The target is carboxymuconolactone decarboxylase, or possibly one domain of it: MSLDMSTRTARAVALLKESPETLDGFLKLSQIFESTTLDPHSRETVVLTVAERNQCHLCVDMHEAKMAALGPAPDAERLAAVRLFTLRVLASAGAVSDEELAAFEAAGHTRRNALEVVLGIGAYTLSTFANRLTRAA

The starting design is a 74-residue minibinder: QSLVGQIVDLFVAIVAKMERRAANPGDAGLVAALSAQLRRDLDELERLNRQAGIKSLRSMFELHIKYFRREIAQ

The predicted pose of the binder on its target:
Amino acid sequence: MSLDMSTRTARAVALLKESPETLDGFLKLSQIFESTTLDPHSRETVVLTVAERNQCHLCVDMHEAKMAALGPAPDAERLAAVRLFTLRVLASAGAVSDEELAAFEAAGHTRRNALEVVLGIGAYTLSTFANRLTRAA
Amino acid sequence: QSLVGQIVDLFVAIVAKMERRAANPGDAGLVAALSAQLRRDLDELERLNRQAGIKSLRSMFELHIKYFRREIAQ
Repeated sequence: MSLDMSTRTARAVALLKESPETLDGFLKLSQIFESTTLDPHSRETVVLTVAERNQCHLCVDMHEAKMAALGPAPDAERLAAVRLFTLRVLASAGAVSDEELAAFEAAGHTRRNALEVVLGIGAYTLSTFANRLTRAA
Repeated sequence: QSLVGQIVDLFVAIVAKMERRAANPGDAGLVAALSAQLRRDLDELERLNRQAGIKSLRSMFELHIKYFRREIAQ
């Protein structure tokens, strides 16, 4: 965490207030995602994967800090499976293969968790696109 | 003004004070005064943040609050 990150965050939230509907939409989706059955490390892995893919540097910096604050992950293989599955959903527009879904489940995740990954992708595509847009302006 | 709006406005004000404090390291009186104000502002931000009940928002601002408290304690 740095003062530069805090300055960039202040700009992003101030600009998001220009559309109360957009800010409200993100906060609702984010709260629903935080209430899913994905564990906290898996949730941050989804968000980091989306942020990296969408090249939102502020989002990556912030969520790396959140991941670090969670402490060590108990199962690195499980998180690697979440990252891979998230990338496959993004690349295929949701059309992951049966083998990919089975591998995700074999790593200790549920079919419910697969749908929750989709929820996280939606929520954090909204925020990463908005943050990149406000930087362009 | 909504609770989220109050949180955002206070956060923006805190960042501005942090920037001003960082820009004037040789002015011991100003640094001390800003640090005292920031301590009170951070207590209020933390209080509002807990009341908002939005986990994602709370988690984000908690990381910033922790960072700011460490910075002004130096």

The binder rests on the target through its first and third helices. On helix 1, V4, V8, F11, V12 and V15 cover a largely nonpolar surface that includes the target's A10, V13, L23 and L27. Binder D9 forms a salt bridge with target K17, and binder E19 hydrogen-bonds to target T7. On helix 3, S56, L57 and M60 meet the target's S30, L27 and M62, respectively, while H64, Y67 and F68 gather around the target's N-terminal residues.

All structures and effects here are computed, and real binding may differ. Each step edits the binder and is judged against the incumbent, the best design so far.

Step 1. Should M60T, on helix 3, be carried forward?

Prediction: Yes; it seems to boost binding greatly. Methionine lies against target M62, whereas threonine hydrogen-bonds to target K66. The binder's H64 now reaches M62, and its S56 backbone bonds to target E34. A shorter, polar side chain may let this helix settle differently. This variant becomes the incumbent.

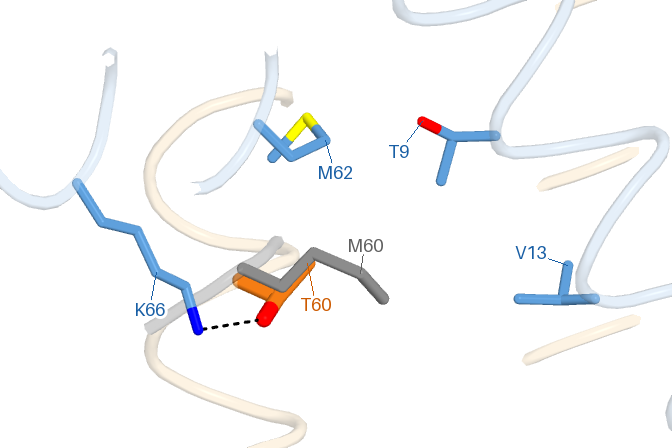
M60T near target T9, V13, M62 and K66, with the old side chain gray, the new one orange and target residues blue. The close-ups each come from a single predicted structure, whose polar contacts are dashed; a bond that most other predictions lack is treated as absent in the text.

Step 2. Is F11Y, on helix 1, neutral for binding?

Prediction: No, it is detrimental. Tyrosine keeps phenylalanine's contacts with target T9 and A10 and adds a hydrogen bond to the backbone of target S6, but binder V15 loses target T7. The new bond may not repay the cost of fitting a hydroxyl into a close-packed site.

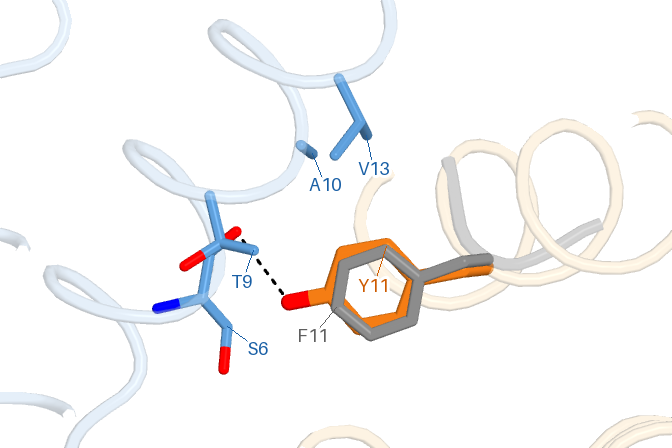
F11Y beside target S6, T9, A10 and V13.

Step 3. Would A33R, on helix 2, bind worse than the incumbent, better or about the same?

Prediction: About the same. Neither alanine nor arginine makes lasting contact with the target, which probably explains why the added size and charge matter so little. The edit is not kept.

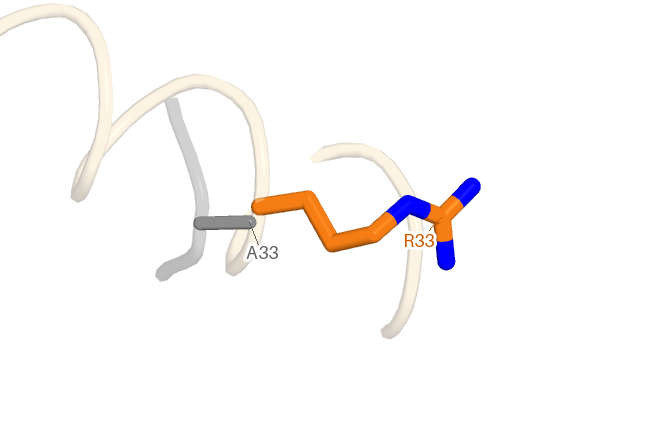
A33R, with no target residue close enough to draw.

Step 4. Does F11Y together with S59T improve, impair or maintain binding?

Prediction: It likely impairs it. Tyrosine again bonds to the target's S6 backbone. On helix 3, S59 only grazes target E34 and K66, and threonine grazes K66 alone, while binder L57 loses target L27. Since F11Y also fares worse by itself, it could account for the decline, and S59T offers no rescue.

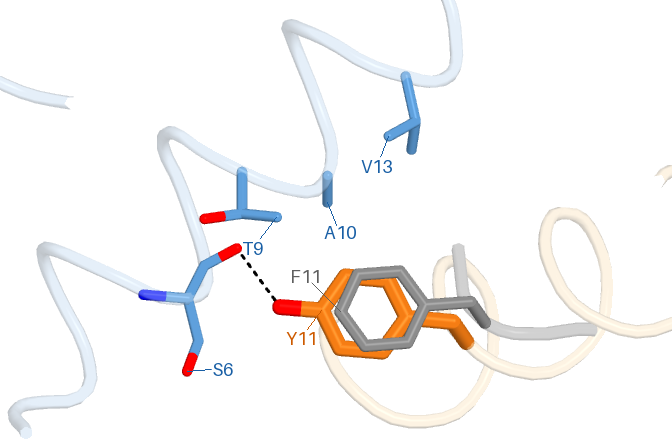
F11Y in the paired variant, with target S6, T9, A10 and V13.

Step 5. How do E19L and Y67Q together alter the interaction?

Prediction: It is greatly diminished. Leucine still touches target L3 but gives up glutamate's packing and hydrogen bond with target T7. Y67 spans target M1, S2 and L3 and bonds to the L3 backbone, whereas glutamine touches and bonds to M1 alone. Both edits thin the coverage of the target's N-terminus, and their effects cannot be separated. The pair is dropped.

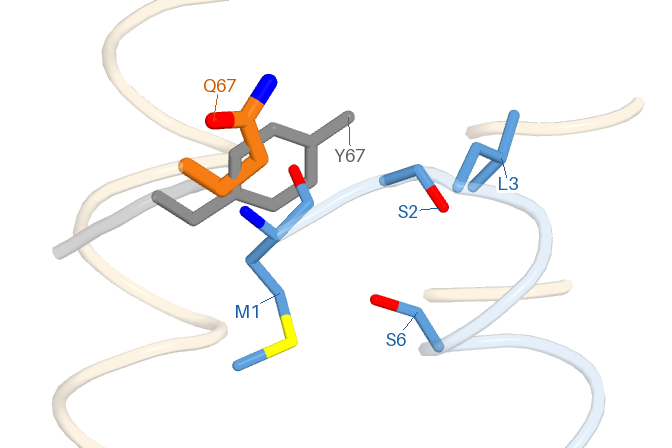
Y67Q near target M1, S2, L3 and S6.

Step 6. Is L63Y, on helix 3, harmful or helpful?

Prediction: Very harmful, apparently. Leucine touches target M1 and K66, while tyrosine keeps only M1. The bond from binder T60 to K66 also disappears, as does binder E19's contact with target L3. The ring may be too bulky to sit here without disturbing its neighbors.

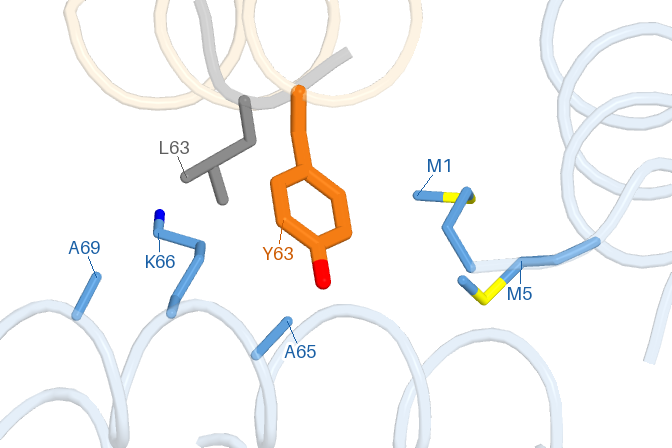
L63Y among target M1, M5, A65, K66 and A69.

Step 7. Should K55E, on helix 3, be carried forward?

Prediction: It is optional; binding seems unaffected. Lysine only skims target Q31 and E34. Glutamate rests against E34 and bonds to it through the binder's backbone, but also brings two negative charges together. Attraction and repulsion may roughly cancel, and the incumbent keeps its lysine.

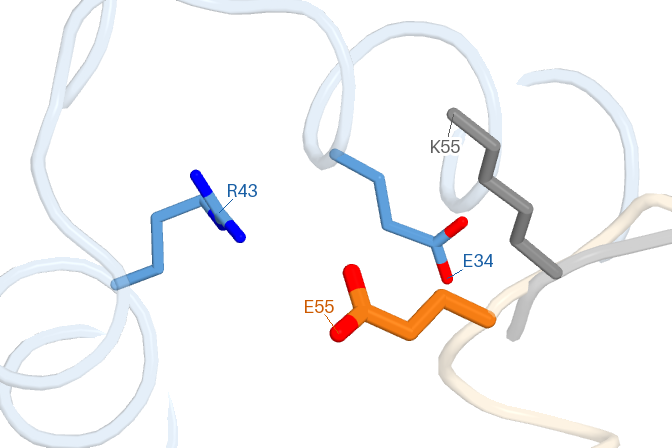
K55E with target E34 and R43.

Step 8. Is H64L, on helix 3, neutral for binding?

Prediction: No, it is severely detrimental. Histidine nestles among target M1, S6, T9 and M62 and hydrogen-bonds to S6. With leucine, the model finds no reliable placement for the binder, so new contacts cannot be described. The site plausibly needs histidine's combination of a flat ring and polar nitrogens.

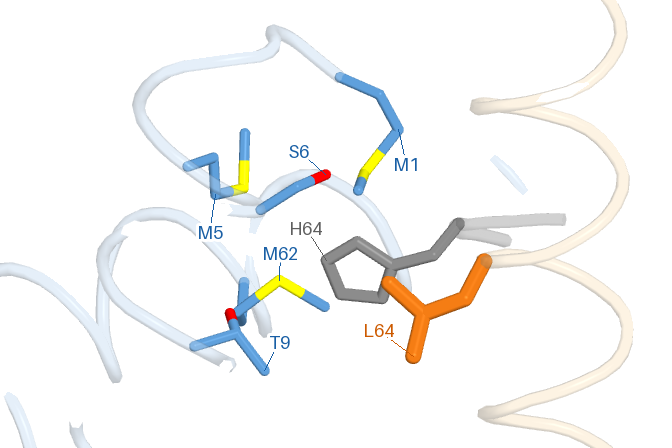
H64L laid onto the earlier design's pose, with target M1, M5, S6, T9 and M62.

Step 9. Would E19P, on helix 1, bind worse than the incumbent, better or about the same?

Prediction: Worse. Glutamate lies against target L3 and T7 and hydrogen-bonds to T7, while proline merely brushes L3. Binder M18 picks up contact with L3, apparently without making up the loss. Proline also lacks the backbone NH that a helix uses, which may add to the cost.

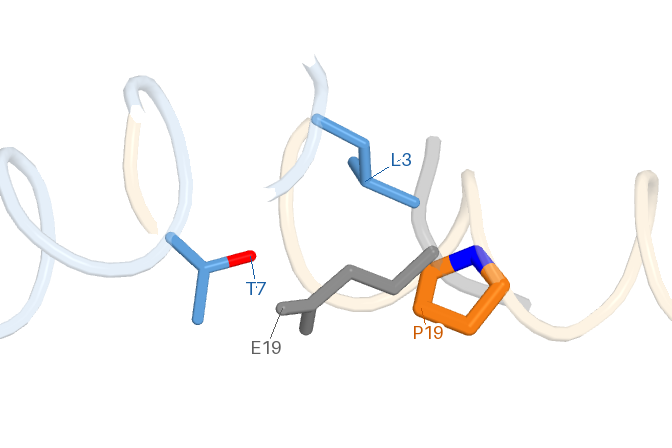
E19P beside target L3 and T7.

Step 10. Does F11Q improve, impair or maintain binding?

Prediction: It likely impairs it severely. The aromatic ring that covers target T9 and A10 gives way to a flexible, polar amide, and the binder's position becomes too uncertain to read contacts from. Taken with F11Y, this suggests that the site favors a wholly nonpolar side chain.

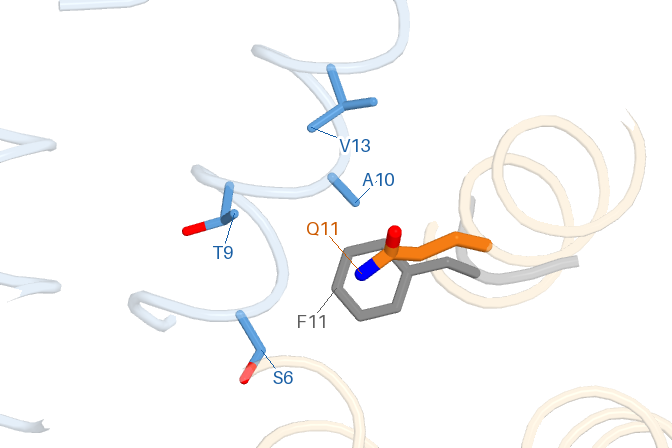
F11Q near target S6, T9, A10 and V13.

Step 11. How does V8I, on helix 1, alter the interaction?

Prediction: It is enhanced. Isoleucine touches target V13 and K17, just as valine does. Elsewhere, binder F11 gains target S6 and the binder's S56 backbone bonds to target K66, while a few other contacts lapse. These shifts do not clearly explain the gain, though the extra carbon may fill the space more snugly. The new incumbent carries V8I and M60T.

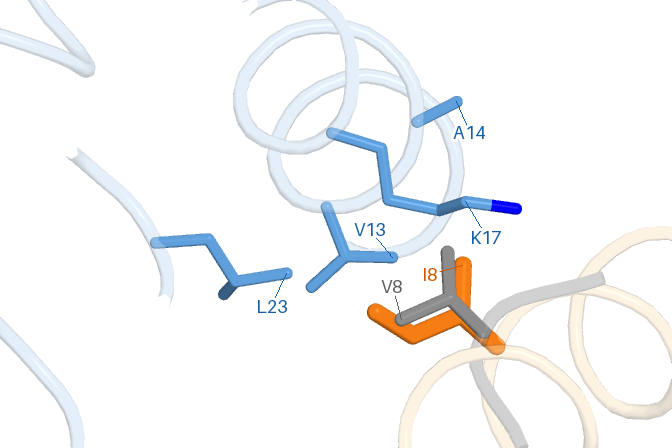
V8I among target V13, A14, K17 and L23.

Step 12. Is A33R harmful or helpful on this incumbent?

Prediction: Neither, apparently. Position 33 again has no persistent target partner with either side chain. Binder E19 regains packing against target T7 and binder L63 loses target M1, with no evident net effect. The edit is set aside.

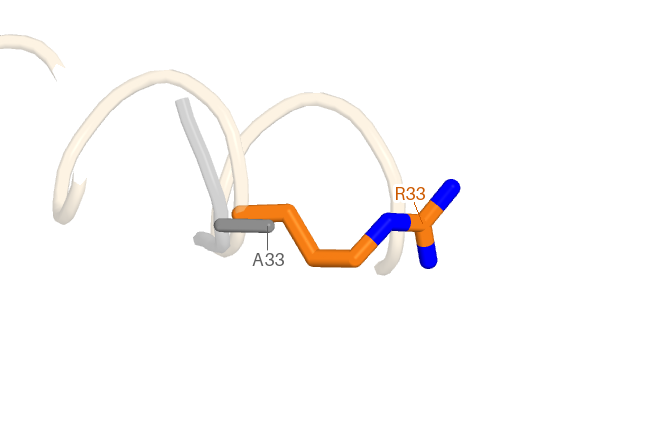
A33R on the V8I design, with no target residue within drawing range.

Step 13. Should A23R, on helix 1, be carried forward?

Prediction: It is optional; binding seems unaffected. This position lies beyond the stretch of helix that meets the target, and arginine finds no more of a partner than alanine does. The incumbent stands.

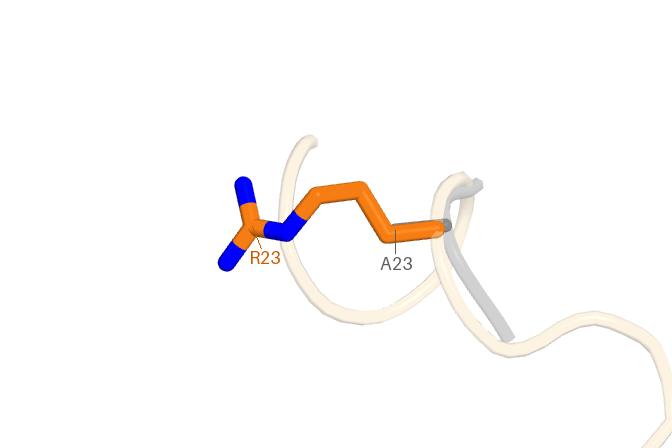
A23R, with no target residue near enough to show.

Step 14. Is the pair A33R and T60M neutral for binding?

Prediction: No, it is beneficial. R33 remains clear of the target. Position 60 gives up threonine's bond to target K66, and the restored methionine lies against target F26 instead of its original partner, M62. Binder V4 regains target L23 and the binder's K55 backbone bonds to target Q31, although binder I54 leaves target L27 and Q31.

Because A33R alone is neutral on the same incumbent, T60M is the likelier cause. That reverses step 1, so neither residue is always preferable. Perhaps, with I8 present, the binder sits so that methionine can reach a better nonpolar partner. Both edits join the incumbent.

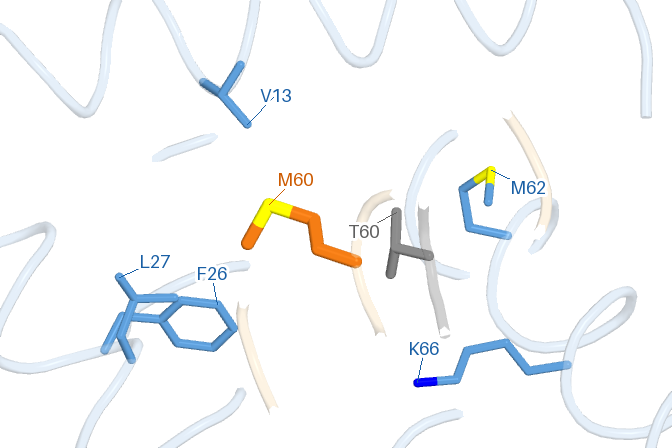
T60M with target V13, F26, L27, M62 and K66.

Step 15. Would E19A with K55R bind worse than the incumbent, better or about the same?

Prediction: Worse. Alanine loses glutamate's hold on target T7 and scarcely reaches target L3. Arginine only skirts target E34, and the backbone bond from position 55 to target Q31 is gone. Binder V4 and I8 also lose target L23. The decline fits the other replacements of E19, but neither edit can be singled out.

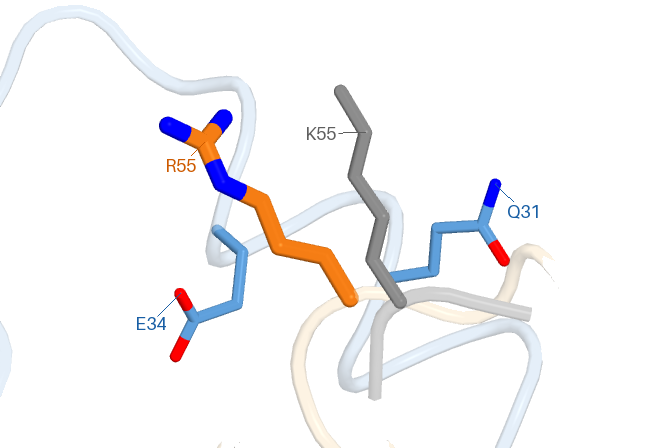
K55R near target Q31 and E34.

Step 16. Does S56Q, on helix 3, improve, impair or maintain binding?

Prediction: It likely impairs it greatly. Serine tucks against target S30 and Q31, with hydrogen bonds to the target's L27 backbone and, through its own backbone, to Q31. Glutamine trades these for contact with target E34, and binder V4 and I8 part from target L23. The longer side chain probably cannot fit where the helices approach so closely.

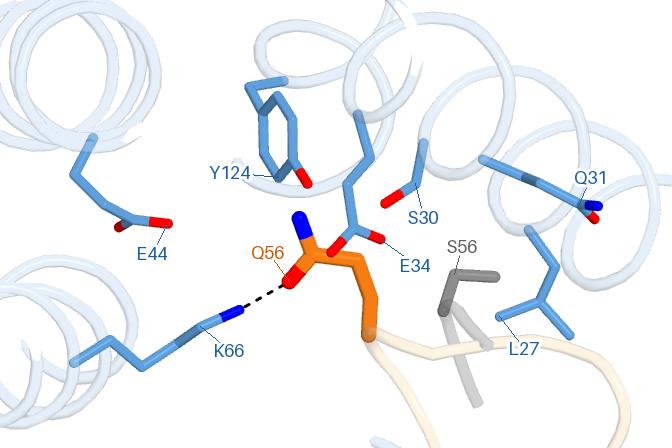
S56Q with target L27, S30, Q31, E34 and K66.

Step 17. How does F68W, on helix 3, alter the interaction?

Prediction: It is diminished. Both rings rest on target S6, and tryptophan adds a hydrogen bond to it. However, binder M60 loses target F26 and binder E19 loses its packing against target T7. The larger ring may shift the binder enough to outweigh the new bond.

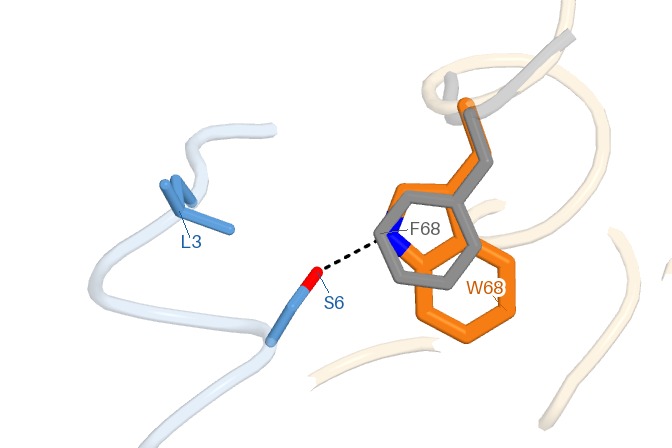
F68W beside target L3 and S6.

Step 18. Is F11W together with S59A harmful or helpful?

Prediction: Very harmful, apparently. Tryptophan keeps target T9 and A10 and extends to V13, but binder V4, V12 and E19 lose target L23, A10 and L3, respectively. Alanine removes serine's faint contact with target E34 and K66. Crowding of helix 1 by tryptophan is a plausible cause, though the edits are not tested apart here.

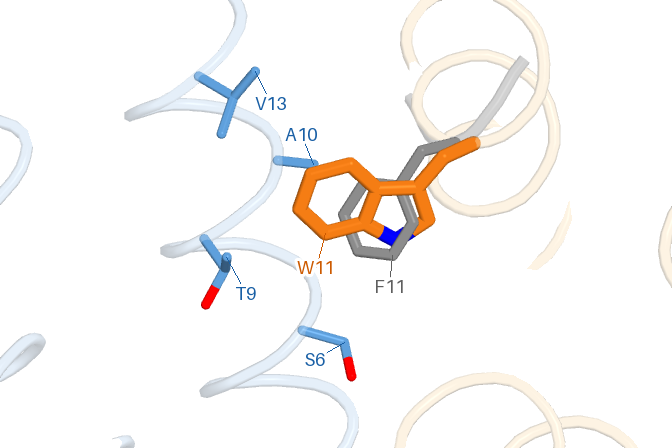
F11W among target S6, T9, A10 and V13.

The best design overall is the incumbent from step 14: QSLVGQIIDLFVAIVAKMERRAANPGDAGLVARLSAQLRRDLDELERLNRQAGIKSLRSMFELHIKYFRREIAQ

It differs from the start only by V8I and A33R, since position 60 has returned to methionine. It is predicted to bind far better than the start, and its modelled interface is a confident one.

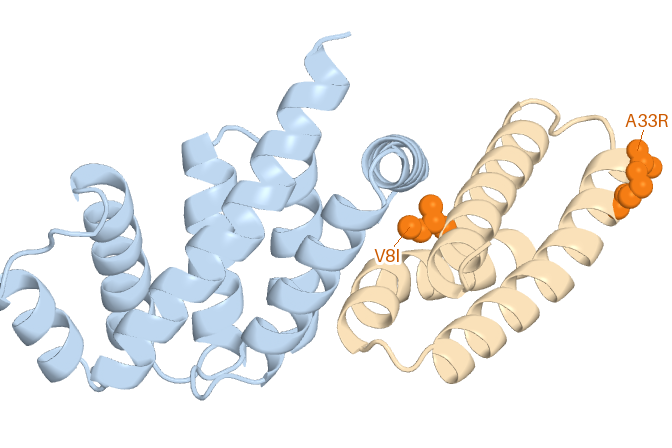
The final complex, with the target pale blue, the binder pale orange and the side chains that differ from the start as orange spheres.

For this target, the predictions favor a closely fitted nonpolar face on binder helix 1: isoleucine at 8 against target V13, K17 and L23, and phenylalanine at 11 over target T9 and A10, flanked by V4, V12 and V15. At its edges, binder E19 bonds to target T7, and binder D9, never varied, pairs with target K17.

On helix 3 they favor a small serine at 56 against target L27, S30 and Q31, leucine at 63, and histidine at 64 bonding to target S6 and T9. Binder Y67 and F68 complete the cover of the target's N-terminus. Position 60 depends on its setting, with threonine toward target K66 preferred at first and methionine on target F26 in the final design. Positions 23 and 33 tolerate arginine, and 55 tolerates glutamate.

The predictions argue against polar groups at 11, larger side chains at 11, 56, 63 and 68, and giving up the hydrogen bonds at 19 and 64. An added hydrogen bond is not enough when it comes at the expense of the surrounding fit.